# Nanobody recognition of a fungal CENP-V/GFA domain

The target, a CENP-V/GFA domain-containing protein from Dothideomycetes, offers a site built from nonpolar strand residues, loops with exposed backbone and a few scattered charges. A binder must cover the hydrocarbon without stranding polar groups that give up their water. Here a 115-residue nanobody is altered mutant by mutant, each compared with the parent sequence, the best design up to that point. All structures and binding effects are predictions from modelled interfaces, not measurements.

Target: MEGGCFCGKVRYSVSGDPVAKALCHCLDCRKITGSTYSTNAIFPKDGFKLVSGTPKQHAVKADSGNTITSHFCGDCGSTMWRDGNAFPGMMVFKVGTFDDVNAFDKFKPGAELFAPERVSWVPEMEGAAQKKAMS

Starting nanobody: QVQLVESGGGLVQAGGSLRLSCAASGFTSEIYYLAWYRQAPGKEREWVAAIFPIFDEIKYADSVKGRFTISRDNAKNTVYLQMNSLKPEDTAVYYCYVGDDGGYWGQGTQVTVSA

A model of the two together, with the target as the first chain:
């Protein structure tokens, strides 16, 4: 799977199958995406390659002491993936930054995280596991 | 207090098998991630296998797929890694990792695979 930012300056590839696919309704994801939720595919780091460009990073510290880092294009602002200590060695890709026009269909979510935060006019996804949080 | 104790490491000849155990205690509520990692001398720690209870998934690194099996005994709060068809490149310190609200590492157990 190849992907990148909106302006094309940062390009990446990720090989293999995702270990998980989920929507996340948390308030951080709303701010990061400017949307009601984020659409995510989680891959092991081992299959990732930065093809061109250099993303910027923004790290936040969770209450547990874990760091969660967003990787984004400094020119156009696209957030492409997040990583952190909660799933060491895993990368959480924003599916919308994949190049394949069918990426959202290929990576249909199996779970909704932070489901109680779901905006009232967004329906629950049929067949997806409904989770209170990550913890 | 969360405690993780690995056991089952040792010296084994290539083609052999070992079973690692990780006894876990002191967890408060929901465990959403159980995994094994390994670190060979002079290399970075790498992911080996994981159980994702939050997603109902079990996943393996490509290098161990078909040879290693991760499992869990909920009654004993123990995570296992069955390692079959061992190769010299599997030589490493193996660590278990458990995520509930934070993230916790065990102290590691040495696995050495001789040619």
């Amino acid at each position: 799977m190849e992907g990148g930012c909106f302006c094309g300056k940062v390009r990446y590839s990720v090989s293999g199958d995702p270990v998980a696919k989920a929507l996340c309704h948390c308030l951080d994801c709303r701010k990061i995406t400017g949307s009601t939720y984020s659409t995510n595919a989680i891959f092991p780091k081992d299959g990732f390659k930065l093809v061109s460009g250099t993303p910027k990073q923004h790290a936040v510290k969770a209450d547990s002491g874990n760091t969660i880092t967003s990787h984004f294009c400094g020119d156009c602002g696209s957030t492409m993936w997040r990583d952190g200590n909660a799933f060491p060695g895993m990368m959480v890709f924003k599916v919308g930054t994949f190049d394949d026009v069918n990426a959202f269909d290929k990576f249909k979510p199996g779970a909704e995280l932070f489901a109680p935060e779901r905006v009232s006019w967004v329906p629950e996804m049929e067949g997806a596991a409904q989770k209170k949080a990550m913890s | 207090q969360v405690q993780l104790v690995e056991s089952g490491g040792g010296l084994v000849q290539a083609g052999g098998s070992l079973r690692l155990s990780c006894a876990a205690s002191g967890f408060t509520s929901e465990i959403y991630y159980l995994a094994w990692y390994r670190q060979a001398p002079g290399k970075e720690r790498e992911w080996v296998a994981a159980i994702f209870p939050i997603f109902d998934e079990i996943k393996y690194a490509d290098s161990v797929k078909g040879r290693f099996t991760i499992s869990r005994d909920n009654a004993k709060n123990t995570v296992y890694l069955q390692m079959n068809s061992l190769k010299p490149e599997d030589t490493a310190v193996y660590y278990c990792y458990v995520g509930d609200d934070g993230g916790y590492w065990g102290q590691g157990t040495q696995v050495t695979v001789s040619a």

Numbering runs sequentially along each chain rather than by an antibody convention.

## Tyr32Gly + Phe52Ile

In the binder's CDR1, Tyr32 lies against target Phe87 and Met134, while Phe52 in CDR2 touches target Val19 and Phe87. The model says this pair of replacements greatly weakens the interface. No reliable pose emerges. Removing two rings from around target Phe87 plausibly costs much nonpolar contact, but their shares cannot be separated.

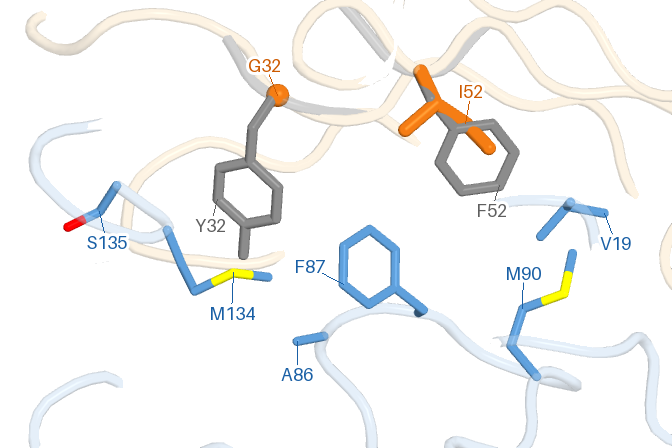
Tyr32Gly + Phe52Ile, laid onto the parent's pose near target Val19, Phe87 and Met134, with old side chains gray, new ones orange and target residues blue. Each close-up shows one of several predicted models, with close polar atoms joined by dashes; the text goes by what most predictions agree on, which may be fewer bonds.

## Tyr97Met

Binder Tyr97, in CDR3, hydrogen-bonds to the backbone of target Asn85 and rests on Pro88. Taken alone, Tyr97Met is predicted to bind far less tightly than the parent sequence. The complex cannot be modelled with confidence. Methionine has neither a hydroxyl for the backbone nor a flat face for the proline, and both losses may matter.

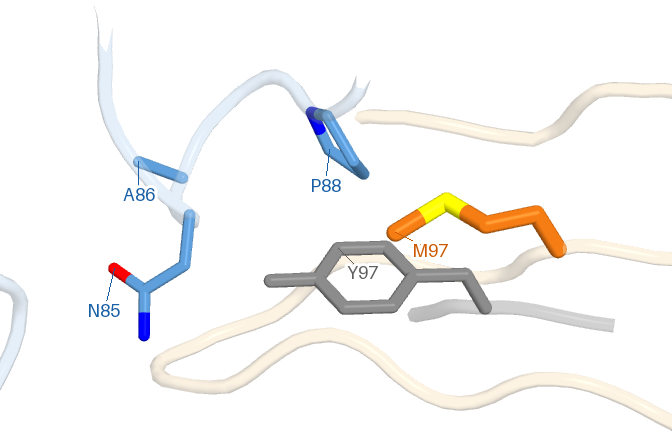
Tyr97Met beside target Asn85, Ala86 and Pro88.

## Phe55Lys

Phe55, in the binder's CDR2, covers target Ala20, Ile42, Ala111 and Leu113. The Phe55Lys mutant is computed to be a much weaker binder than the parent sequence. It finds no dependable placement. This patch is all hydrocarbon, so an ammonium group would probably shed water there with nothing to compensate.

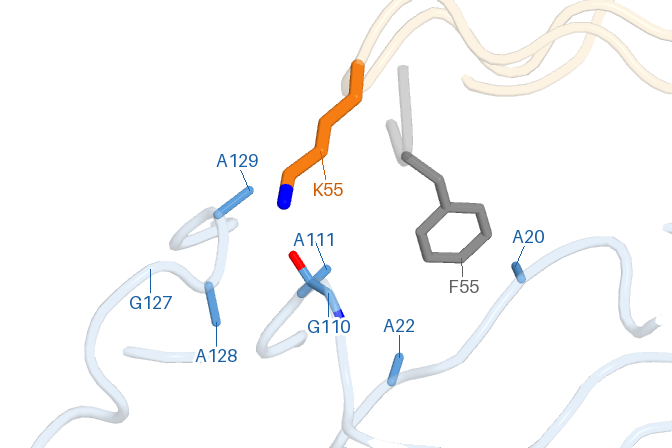
Phe55Lys, laid onto the parent's pose near target Ala20, Ala22 and Ala111.

## Tyr32Leu + Glu57Asp

Binder Tyr32 contacts target Phe87 and Met134, whereas Glu57 in CDR2 only grazes target Val19. Together the replacements are expected to make binding far looser. The pose is uncertain, leaving no contacts to interpret. Either the loss of the ring or the shortening of the acid could be responsible.

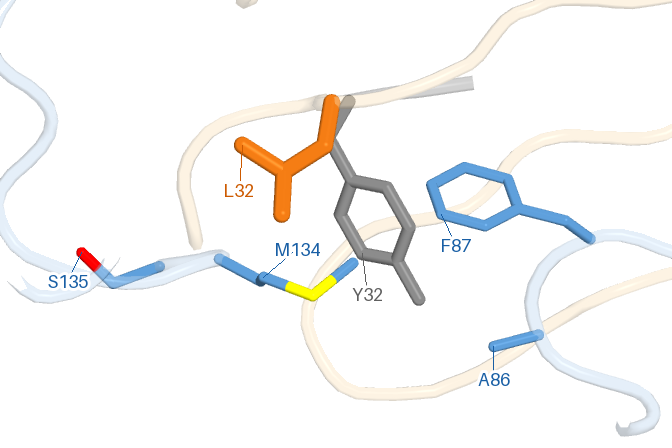
Tyr32Leu near target Phe87, Met134 and Ser135.

## Lys59Ile + Gly99Phe

Lys59 in the binder's CDR2 leans on target Val19, and Gly99 in CDR3 makes no lasting contact. The model says these replacements strengthen the interface, and the mutant becomes the parent sequence.

Ile59 keeps the Val19 contact, and Phe99 reaches target Asn66, Ala86, Phe87 and Ser135. Binder Tyr97 adds packing and a backbone hydrogen bond with target Ala86, although binder Tyr32 leaves target Phe87 and binder Phe52 leaves target Val19. Filling vacant space with a ring and matching valine with an uncharged neighbour could both help.

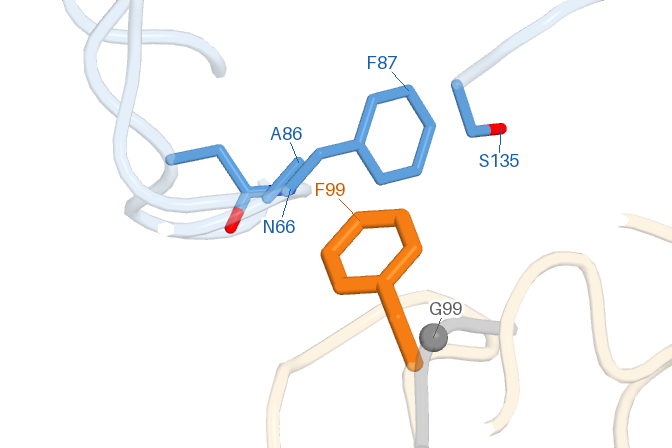
Gly99Phe among target Asn66, Ala86, Phe87 and Ser135.

## Phe55Met

Here the binder's ring over target Ala20, Ile42, Ala111 and Leu113 gives way to a flexible nonpolar chain. On its own, Phe55Met is predicted to bind far less tightly than the parent sequence.

Met55 touches only target Ala20 and Gly110. Binder Phe52 picks up target Val19 and Ala20, but binder Ile54 loses target Leu113. Since lysine also fares badly, the patch appears to need the breadth and rigidity of a ring as well as hydrophobicity.

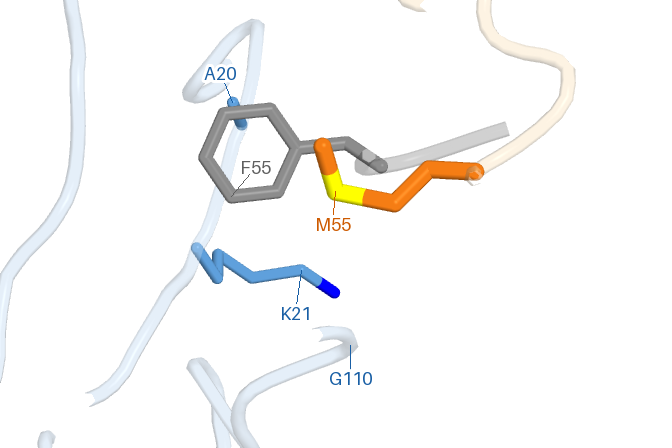
Phe55Met near target Ala20, Lys21 and Gly110, with the parent laid onto the new pose.

## Tyr32Val

In the current parent, binder Tyr32 rests on target Ser135. The Tyr32Val mutant is about equal to the parent sequence in predicted binding and is not carried forward. Val32 meets target Phe87 and Met134, while binder Phe55 loses target Ile42. These changes may offset each other, and in this background position 32 seems not to need a ring.

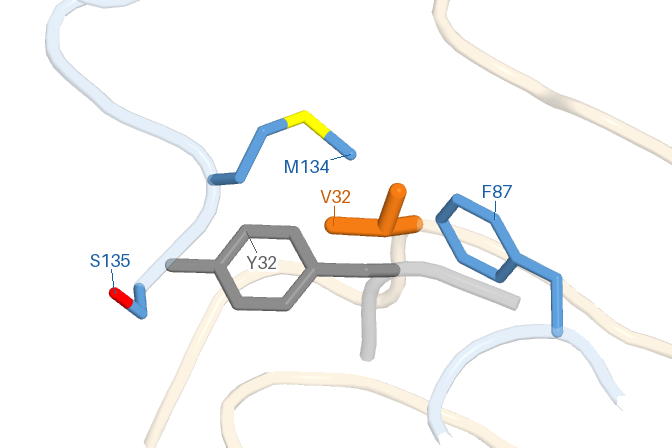
Tyr32Val beside target Phe87, Met134 and Ser135.

## Tyr33Phe

Tyr33, in the binder's CDR1, packs against target Phe87. Removing its hydroxyl is expected to leave binding neither appreciably tighter nor looser, and the parent sequence stays. Phe33 makes the same contact, which suggests that the hydroxyl contributes little.

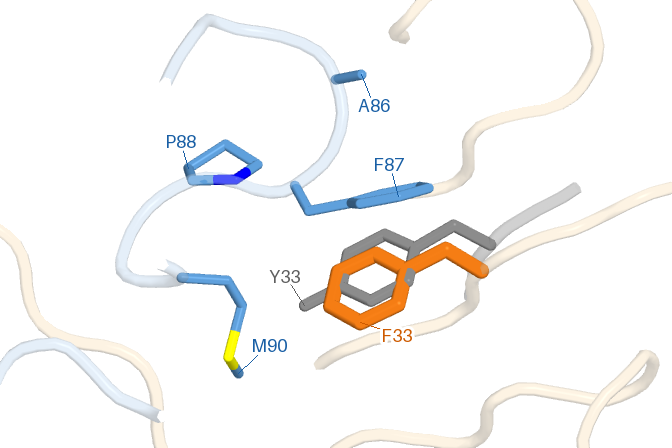
Tyr33Phe near target Phe87, Pro88 and Met90.

## Tyr97Met + Phe99Val

Binder Tyr97 hydrogen-bonds to the backbone of target Asn85 and Ala86 and packs on Ala86 and Pro88; binder Phe99 touches target Asn66, Ala86, Phe87 and Ser135. The model says replacing both severely weakens the interface. No trustworthy pose remains. Tyr97Met was already damaging alone, so this mutant says little about Val99.

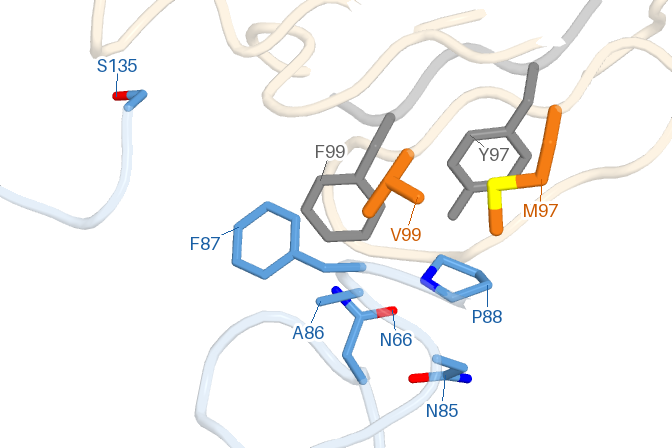
Tyr97Met + Phe99Val beside target Asn66, Asn85, Ala86, Phe87 and Pro88.

## Tyr33Ala + Asp101Asn

Binder Tyr33 adjoins target Phe87, and Asp101 in CDR3 just brushes target Ser64, Asn66 and Ser135. This double mutant is predicted to bind much less tightly than the parent sequence.

The pose shifts, bringing Ala33 onto target Pro88 and Asn101 onto target Ser135. In the binder's framework, Trp47 trades target Pro44 and Met90 for Pro88 and Gly89, and Tyr37 loses its hydrogen bond to the Pro88 backbone. The missing ring may let the binder slide, though the lost charge could also contribute.

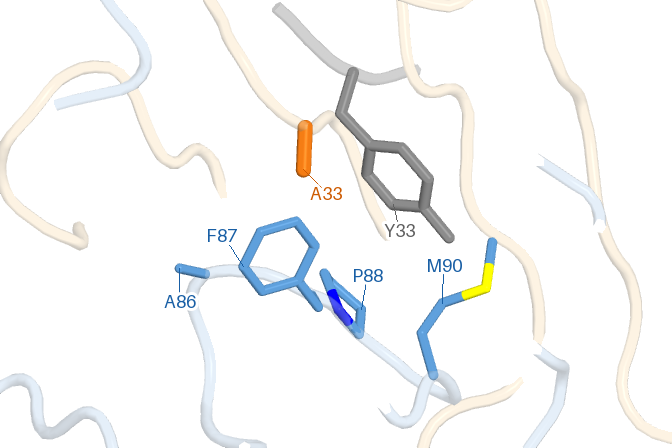
Tyr33Ala near target Phe87, Pro88 and Met90.

## Tyr32Lys

Binder Tyr32 still sits against target Ser135. The Tyr32Lys mutant is computed to be a stronger binder and becomes the parent sequence.

Lys32 retains that contact, binder Ile54 also reaches target Ser135, and binder Asp101 gains a backbone hydrogen bond with target Asn66. A flexible chain with a water-loving tip may suit the end of the target chain and let nearby loops settle. No salt bridge appears for Lys32, so the benefit may be indirect.

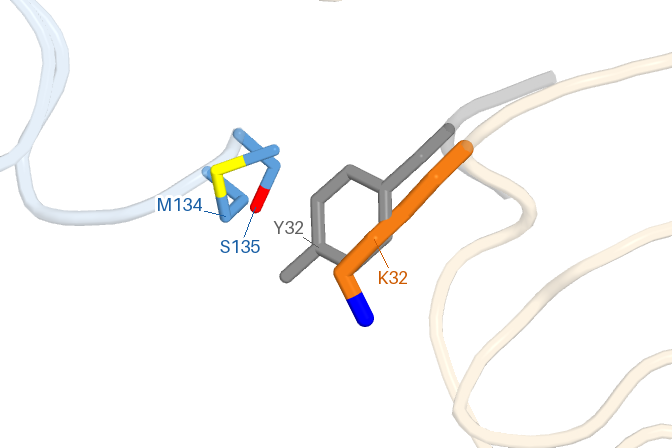
Tyr32Lys beside target Met134 and Ser135.

## Ile54Tyr

Ile54, in the binder's CDR2, touches target Leu113, Lys131, Met134 and Ser135 and makes a backbone hydrogen bond with Lys131. Ile54Tyr is expected to make the nanobody a looser binder than the parent sequence.

Tyr54 keeps the packing partners and adds target Ala133, hydrogen-bonding to its backbone, but the bond with Lys131 disappears. Binder Glu46 also moves away from the like charge of target Asp46. These contacts do not readily explain the decline; perhaps the original backbone bond is worth more than the gains.

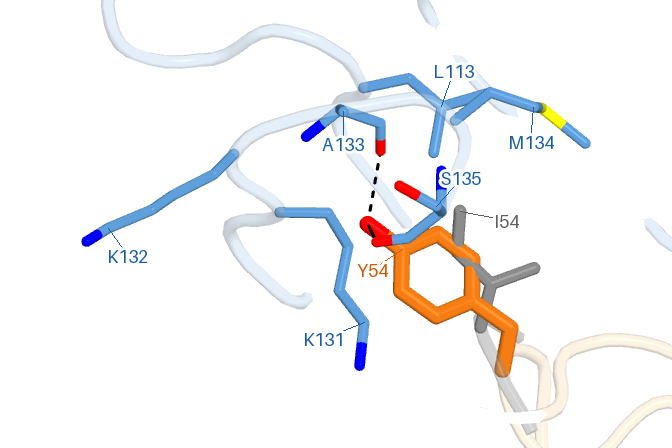
Ile54Tyr among target Leu113, Lys131, Ala133, Met134 and Ser135.

## Glu57Val + Tyr97Ile

Binder Glu57 lies at the fringe of target Val19, while binder Tyr97 engages target Asn85, Ala86 and Pro88. The model says this combination greatly weakens the interface. The binder's position becomes uncertain. Isoleucine, like methionine, cannot reproduce tyrosine's hydrogen bonds, which is a plausible cause, but Val57 may share the blame.

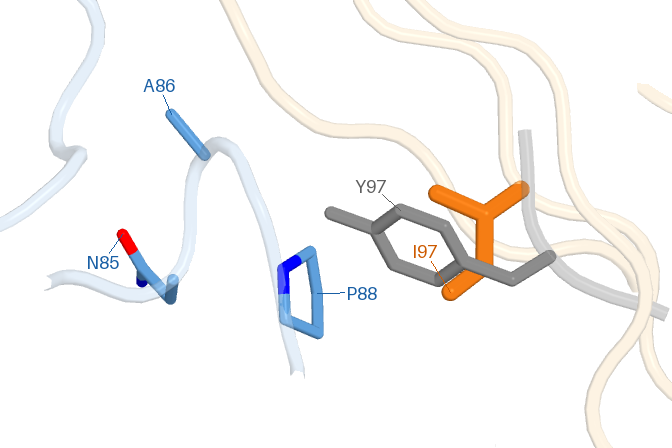
Tyr97Ile beside target Asn85, Ala86 and Pro88.

## Phe99Val

Binder Phe99 now contacts target Asn66, Ala86 and Phe87. Taken alone, Phe99Val is predicted to bind far less tightly than the parent sequence. Val99 scarcely reaches target Ala86, and binder Ile54 loses target Ser135. Valine seems too short to span this space, supporting a role for Phe99 in the earlier gain with Ile59.

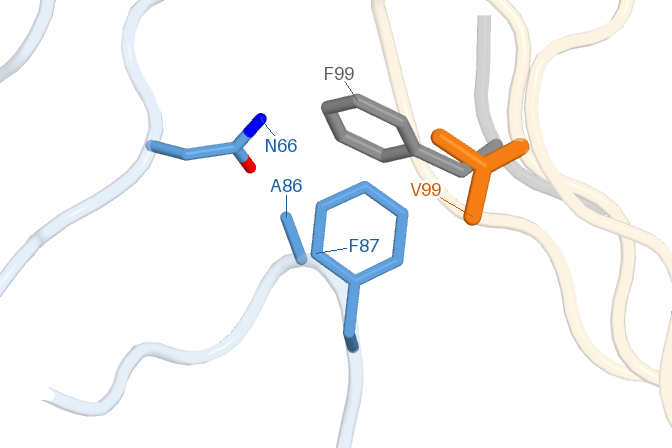
Phe99Val near target Asn66, Ala86 and Phe87.

## Tyr33Met + Glu57Met

Binder Tyr33 meets target Phe87, and binder Glu57 has only glancing contact with target Val19. The double mutant is a much weaker binder in the prediction. It yields no convincing pose. A need for a ring at position 33 would fit the phenylalanine and alanine results, but every mutant altering Glu57 also fares badly, so the cause remains open.

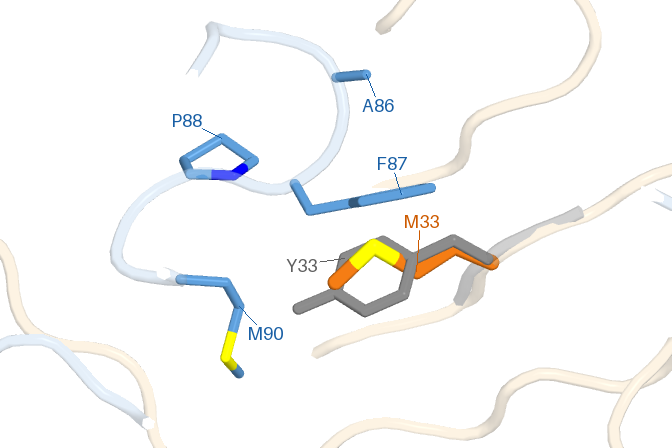
Tyr33Met, laid onto the parent's pose near target Phe87, Pro88 and Met90.

## Pro53Val

Pro53, in the binder's CDR2, makes slight contact with target Lys131. Pro53Val is expected to make binding tighter, and the mutant becomes the parent sequence.

Val53 has no persistent target contact. Its neighbour Ile54 gains target Phe87 while ceasing to pack on target Leu113 and Lys131. Proline restricts backbone geometry, so its removal may let the loop adopt a better-fitting shape.

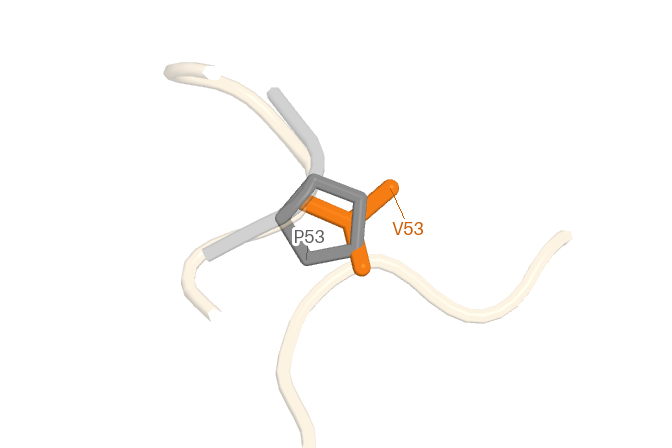
Pro53Val, with no target residue close enough to be drawn.

## The resulting design

The best design carries Tyr32Lys + Pro53Val + Lys59Ile + Gly99Phe. Its predicted binding is far better than that of the starting nanobody, and its interface is modelled with confidence.

Final nanobody: QVQLVESGGGLVQAGGSLRLSCAASGFTSEIKYLAWYRQAPGKEREWVAAIFVIFDEIIYADSVKGRFTISRDNAKNTVYLQMNSLKPEDTAVYYCYVFDDGGYWGQGTQVTVSA

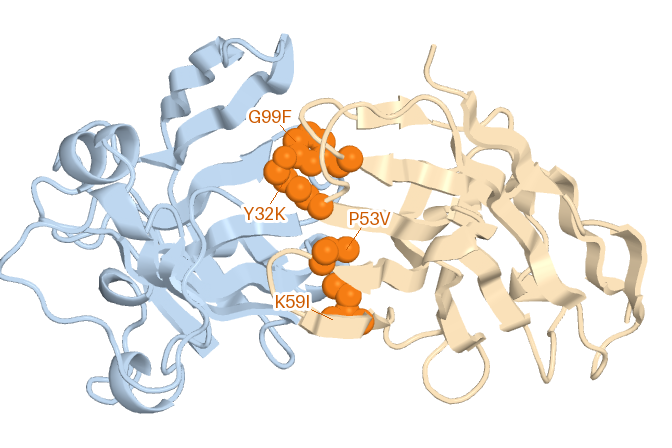
The whole final complex, with the target pale blue, the binder pale orange and side chains that differ from the start as orange spheres.

## What this target wants

The predictions favor aromatic side chains around the target loop from Asn85 to Pro88. Binder Tyr97 supplies both a ring and hydrogen bonds to the backbone, Phe99 reaches across to target Asn66, and either tyrosine or phenylalanine serves at binder position 33. A further ring, binder Phe55, covers the nonpolar patch around target Ala20, Ile42 and Leu113. Binder Phe52 and framework residues Tyr37, Trp47 and Trp105 add packing, although none is tested alone.

Elsewhere on the binder, the models prefer lysine at 32, valine over proline at 53 and isoleucine over tyrosine at 54; isoleucine at 59 is compatible, with its own contribution unresolved. In the final model, binder Glu44 and Asp56 form salt bridges with target Lys45 and Lys131, respectively, while binder Glu46 remains near the like-charged target Asp46.

The predictions argue against a charge or a flexible chain at binder position 55 and against giving up the rings at 97 and 99. Nonpolar character alone does not appear to suffice at these positions, where shape, reach and hydrogen bonding seem to determine the fit.